# Designing a minibinder against a Fusarium integral membrane protein

Our target was an integral membrane protein from Fusarium.

Target sequence: MASGLFSNVSPWHIPAMFIGTAFTLGGLLPLRAPDRAMREYGLPEGIVRSEPAQLAFGIYGTRVAAYGVALWTFYLRGEYHVVDTLMSLLLLWGASDCWICIKAGVPRTAAWRFVSSIMIGGYGYLGLTAKGSL

Starting binder: QSFFQRSFKAFPKLFELALEAEDDKAVPARAAGAFVEFQLRQFLRVWNGEDPDEEEAEEELERLLRAARQ

Modelled complex:
């Protein structure tokens, strides 16, 4: 049945594949170019240029990559409810990232984190990856 | 414009293509593959220190989606 996993791709699986890929790849970028990755996240230049912050961001990035790998792993196993649960965690991370970005003085970044986390986390909260497999 | 924002903006086109495939069930898989390839190519440009232009990225996405449609 492993060879049939890609023959069962539903349009409703695509958000999970997008997020899984984006987090897996994007989480690795801080290991190569921490300053570029921090700018892409939307952090202010005072933080971006800080070497201690760059090191911490690299550690953070590997956790993001592990989350992306977990999404792909459970998707390929066909455990779509697990995928939706993992995506729903973005509701929590979106709220916390928004708060932190406001405190860091980057309210535009905070807004992007809030909106994207509601769209993606809400998708998972509603169980749409699993329902799309029916 | 960040890697994530480019991918997020590209998503509606991908979803629309996948829904068009109601009568060809192979199209969603090809569309998903094209989108993952797009994400990988955009990521590798950033990884290598490039700063891809938004118009170039949109043209690349359209090529990949067109190929997935066959």
């Amino acid at each position: 049945m492993a060879s049939g996993l890609f023959s069962n791709v539903s349009p409703w699986h695509i958000p999970a594949m997008f997020i899984g890929t984006a987090f897996t790849l994007g989480g690795l970028l801080p290991l190569r170019a921490p300053d570029r990755a921090m700018r892409e996240y939307g952090l202010p230049e005072g933080i971006v240029r800080s070497e201690p912050a760059q090191l911490a961001f690299g550690i953070y990035g590997t956790r993001v990559a592990a989350y992306g790998v977990a999404l792909w792993t459970f998707y390929l196993r066909g455990e779509y409810h697990v995928v939706d649960t993992l995506m729903s965690l973005l509701l929590l991370w979106g709220a916390s990232d928004c708060w932190i970005c406001i405190k860091a003085g980057v309210p535009r970044t905070a807004a992007w984190r809030f909106v994207s986390s509601i769209m993606i986390g809400g998708y998972g909260y509603l169980g749409l990856t699993a329902k799309g497999s029916l | 414009q960040s890697f994530f924002q480019r991918s997020f903006k590209a998503f509606p086109k991908l979803f629309e293509l996948a829904l068009e495939a109601e009568d060809d069930k192979a199209v969603p898989a090809r569309a998903a593959g094209a989108f993952v390839e797009f994400q990988l190519r955009q990521f590798l440009r950033v990884w290598n220190g490039e700063d891809p232009d938004e118009e170039e990225a949109e043209e690349e996405l359209e090529r990949l989606l067109r190929a997935a449609r066959q």

Every structure and binding effect described here was predicted by computer, not measured in a laboratory.

## Round 1

We began with two binder replacements, leucine 19 to alanine and leucine 40 to isoleucine. The leucines touched target Pro11 and Leu25, respectively. Predicted affinity was essentially unchanged, so the starting design remained the current lead. Ala19 made no steady contact and Ile40 only grazed Leu25, suggesting that neither leucine was essential.

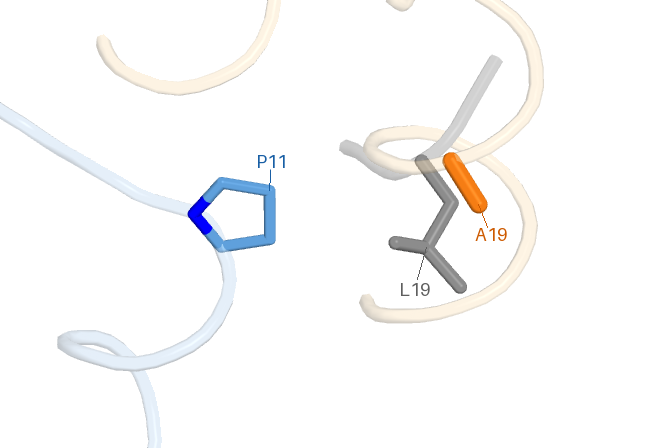
Leucine 19 to alanine beside target Pro11, with the old side chain gray, the new orange and the target blue. Dashes in these pictures mark polar contacts in a single prediction; the text counts only contacts that most of the models share.

## Round 2

Next came phenylalanine 35 to tyrosine and leucine 40 to glutamine, where the binder's second helix met target Phe18 and Leu25. The pair was predicted to impair binding and was dropped. The binder could not be placed reliably; perhaps polar groups suited this greasy surface poorly.

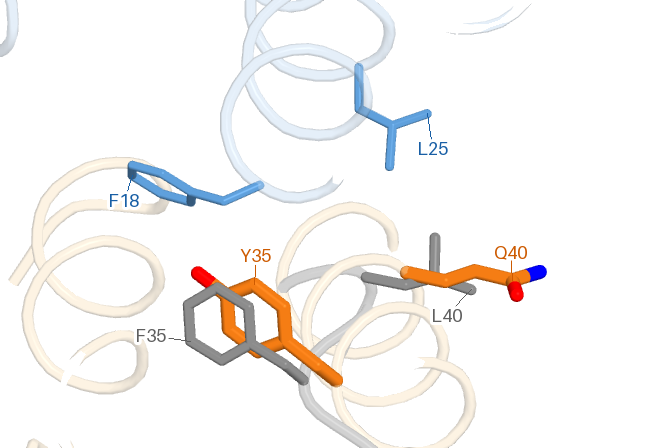
Phenylalanine 35 to tyrosine and leucine 40 to glutamine, with target Phe18 and Leu25.

## Round 3

What about glutamine 39 to asparagine? The glutamine touched target Phe18 and Thr21 and hydrogen-bonded to Phe18's backbone. The replacement was predicted to be tolerated, but was not kept. The shorter asparagine retained only Thr21, so the hydrogen bond seemed dispensable, or offset by shifts in the binder's first helix.

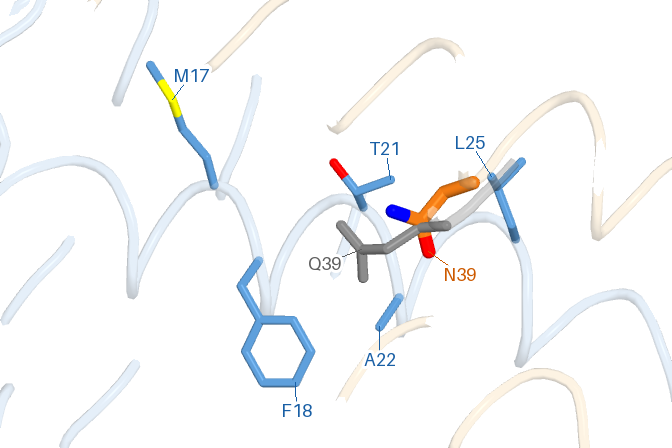
Glutamine 39 to asparagine, near target Phe18 and Thr21.

## Round 4

In the first helix, serine 7 to glutamine accompanied phenylalanine 11 to alanine. Both originals touched target Phe18, and the ring also reached Ile14 and Pro15. Computed binding hardly moved, and the current lead stood. Gln7 brushed target Phe18 and Ala22, while Ala11 had no stable partner. Apparently the ring was expendable.

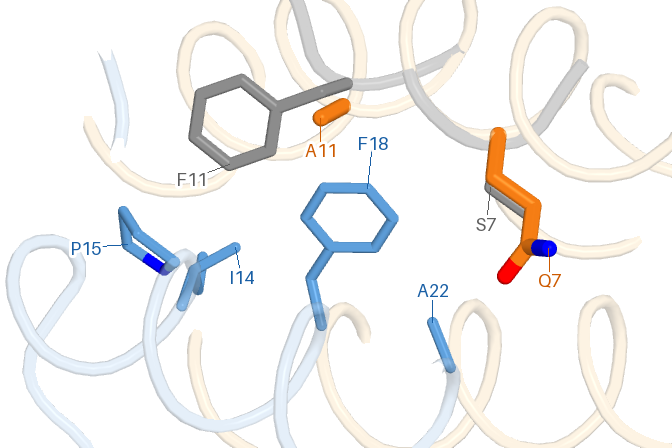
Serine 7 to glutamine and phenylalanine 11 to alanine, with target Ile14, Pro15, Phe18 and Ala22.

## Round 5

The binder's loops took serine 2 to lysine and aspartate 51 to phenylalanine. Ser2 lay against target Glu40, and Asp51 formed a salt bridge with target Arg36. Predicted affinity was lower, and both were discarded. Losing the charge pair may have mattered, but no dependable structure emerged to show it.

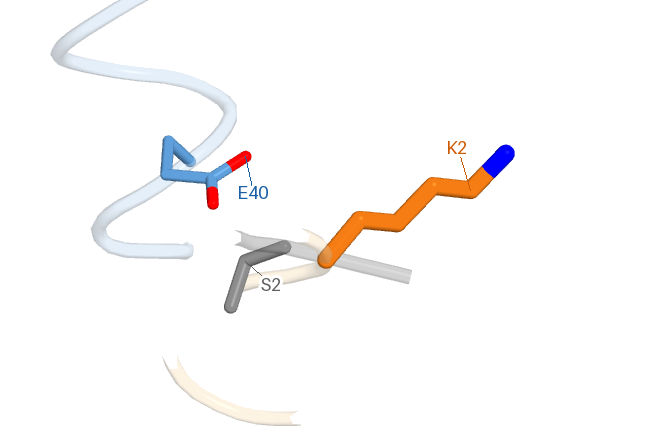
Serine 2 to lysine, beside target Glu40.

## Round 6

Proline 28 to alanine and tryptophan 47 to phenylalanine altered opposite ends of the second helix. Pro28 touched target Val9 and Pro11; Trp47 covered target Leu28, Leu29 and Arg32, its backbone hydrogen-bonding to that arginine. The combination was computed to be unfavorable and was set aside. The binder's placement became uncertain, possibly through losing the proline's rigidity or the larger ring's surface.

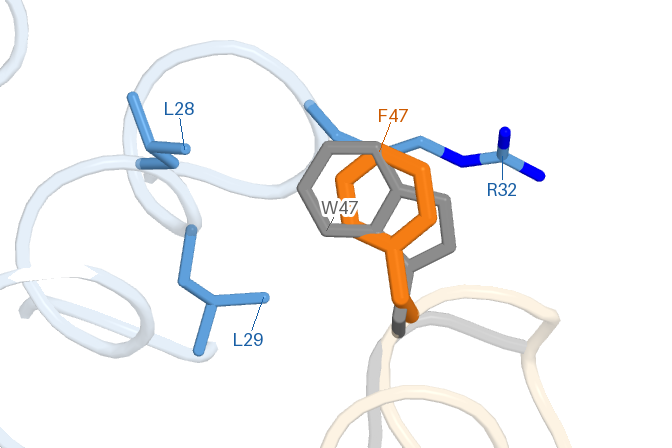
Tryptophan 47 to phenylalanine, with target Leu28, Leu29 and Arg32.

## Round 7

Then came phenylalanine 35 to tryptophan, against target Phe18, and tryptophan 47 to glutamine, against target Leu28, Leu29 and Arg32. These were predicted to be severely damaging, and neither was kept. With no trustworthy structure, we could only suspect crowding at position 35, lost hydrophobic cover at 47, or both.

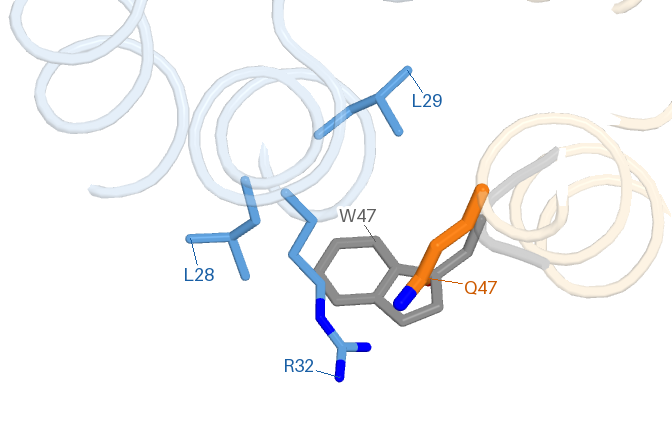
Tryptophan 47 to glutamine, with target Leu28, Leu29 and Arg32.

## Round 8

Leucine 40 to glutamine returned alone, opposite target Leu25. It was computed to be roughly neutral, leaving the current lead in place. Gln40 skimmed Leu25, and several contacts shifted elsewhere. That pointed to binder Tyr35, alone or in combination, as the trouble in round 2.

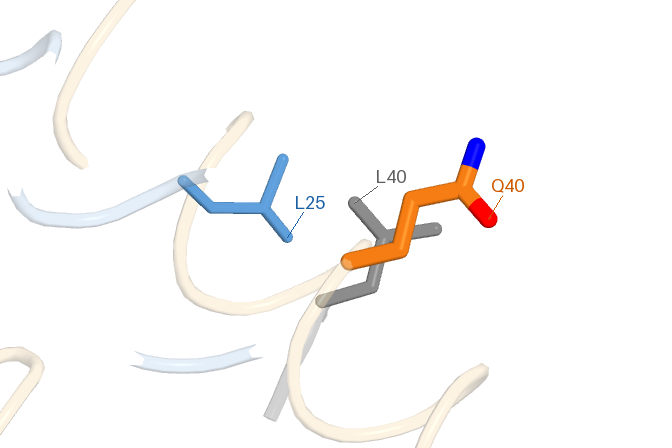
Leucine 40 to glutamine, beside target Leu25.

## Round 9

Leucine 40 to isoleucine, again facing target Leu25, joined valine 46 to leucine, where the valine touched target Leu29 and Arg36. Predicted affinity was higher, and this became the current lead. Ile40 scarcely met Leu25, while Leu46 kept Leu29 and exchanged Arg36 for target Glu40. Leucine's longer reach may have helped, although it was never tested alone.

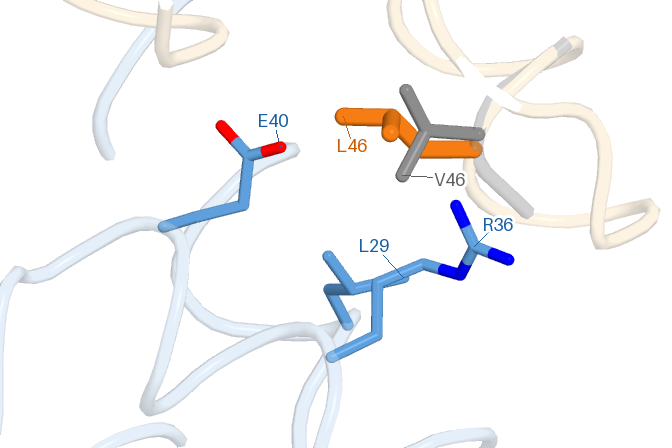
Valine 46 to leucine, with target Leu29, Arg36 and Glu40.

## Round 10

Back in the first helix, leucine 14 to phenylalanine changed a residue resting on target Ile14. It was predicted to improve binding greatly and was carried forward. Curiously, Phe14 only grazed Ile14, while binder Phe11 and Leu19 gained contacts with target Phe18 and Trp12, respectively. The helix may have settled differently, but the contacts did not explain so large a gain.

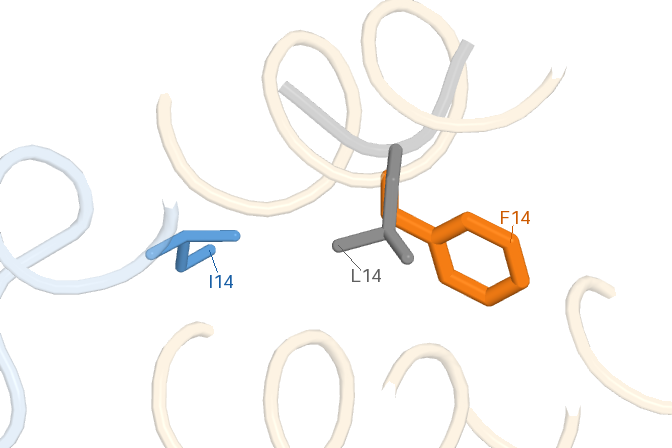
Leucine 14 to phenylalanine, beside target Ile14.

## Round 11

Tryptophan 47 to aspartate came with glycine 49 to serine. Trp47 still covered target Leu28, Leu29 and Arg32, and Gly49's loop backbone hydrogen-bonded to target Arg36. The pair was computed to be unfavorable and was dropped. Asp47 formed a salt bridge with Arg32 but left both leucines, and Ser49 lost the hydrogen bond. The new charge pair apparently could not repay those losses.

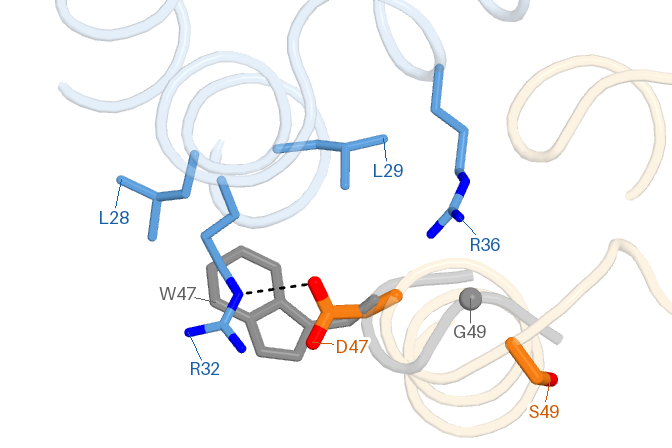
Tryptophan 47 to aspartate and glycine 49 to serine, with target Leu28, Leu29, Arg32 and Arg36.

## Round 12

Two first-helix rings changed together, phenylalanine 3 to leucine and phenylalanine 11 to alanine. Phe3 touched target Ala22, its backbone hydrogen-bonding to Glu40; Phe11 met target Ile14, Pro15 and Phe18. The pair was predicted to be advantageous and entered the current lead. Leu3 kept the hydrogen bond, Ala11 made only faint contact, and binder Phe35 gained target Ile14. Less bulk may have eased the fit, though neither replacement could take sole credit.

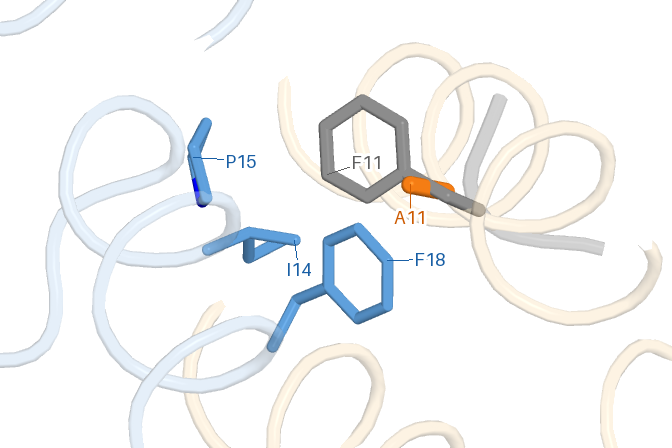
Phenylalanine 11 to alanine, with target Ile14, Pro15 and Phe18.

## Round 13

Next were phenylalanine 8 to threonine and phenylalanine 43 to tyrosine, one in each helix. Phe8 nestled among target Phe18, Trp112, Ser116, Met119 and Ile120, while Phe43 lay over target Leu25 and Leu29. Predicted affinity was lower, so the current lead held. Thr8 kept only Phe18 and Trp112, and Tyr43 shifted to target Ala22, Leu25 and Gly26. An underfilled pocket or the displaced ring could have been responsible.

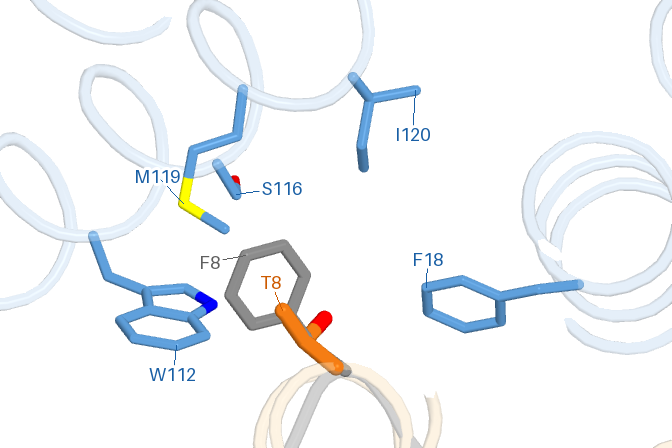
Phenylalanine 8 to threonine, among target Phe18, Trp112, Ser116, Met119 and Ile120.

## Round 14

What about serine 7 to tyrosine with aspartate 51 to serine? Ser7 touched target Phe18, and Asp51 by now hardly reached target Arg36. Expected affinity stayed about level, and neither was adopted. Tyr7 added target Ala22, Ser51 had no lasting contact, and binder Gly49 lost its hydrogen bond as Trp47 gained one. Gains and losses perhaps cancelled.

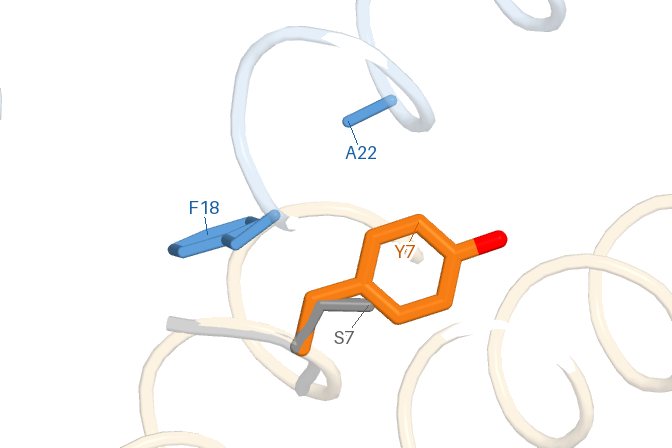
Serine 7 to tyrosine, with target Phe18 and Ala22.

## Round 15

Phenylalanine 8 to methionine, in the pocket beside target Trp112, accompanied phenylalanine 43 to valine, over target Leu25 and Leu29. Together they were predicted to impair binding greatly and were discarded. Met8 kept all its predecessor's partners, whereas Val43 lost Leu29. Valine may have been too short, but flexible methionine might also have filled the pocket less well than a flat ring.

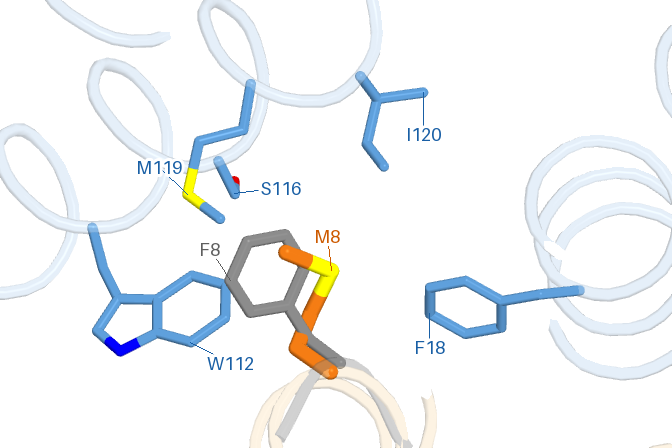
Phenylalanine 8 to methionine, among target Phe18, Trp112, Ser116, Met119 and Ile120.

## Round 16

Proline 28 to lysine changed an early second-helix residue touching target Pro11. It was predicted to be tolerated, without displacing the current lead. Lys28 leaned on target Val9 instead, plausibly trading one small nonpolar contact for another.

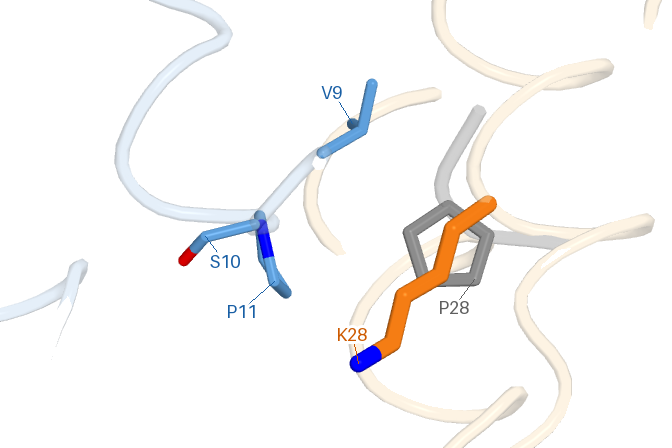
Proline 28 to lysine, with target Val9, Ser10 and Pro11.

## What the predictions favored

The best design came from round 12, with far higher predicted affinity than the start. It carried phenylalanine 3 to leucine, phenylalanine 11 to alanine, leucine 14 to phenylalanine, leucine 40 to isoleucine and valine 46 to leucine.

Final binder: QSLFQRSFKAAPKFFELALEAEDDKAVPARAAGAFVEFQIRQFLRLWNGEDPDEEEAEEELERLLRAARQ

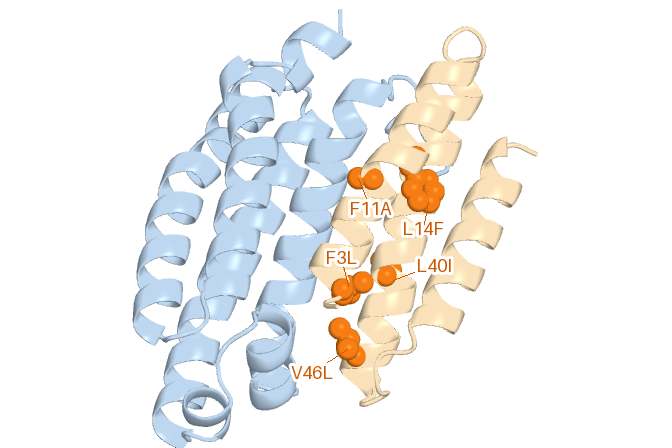
The final complex, with the target pale blue, the binder pale orange and the replaced side chains as orange spheres.

So what did this target want? The predictions favored a largely hydrophobic binder face with well-placed rings: Phe8 between target Phe18 and Trp112, Phe35 against target Ile14 and Phe18, and Phe43 and Trp47 along target Leu25, Leu28 and Leu29. That evidence came from paired replacements; the only gain traced to a single residue was binder Phe14.

They also favored binder Leu46 with Ile40, and the smaller Leu3 with Ala11, so more bulk was not always better. Positions 7, 28, 39 and 40 accepted polar alternatives. The combinations to avoid, by these predictions, were those removing the rings at 8, 43 or 47, shrinking Trp47, or putting larger or more polar rings at 35 and 43.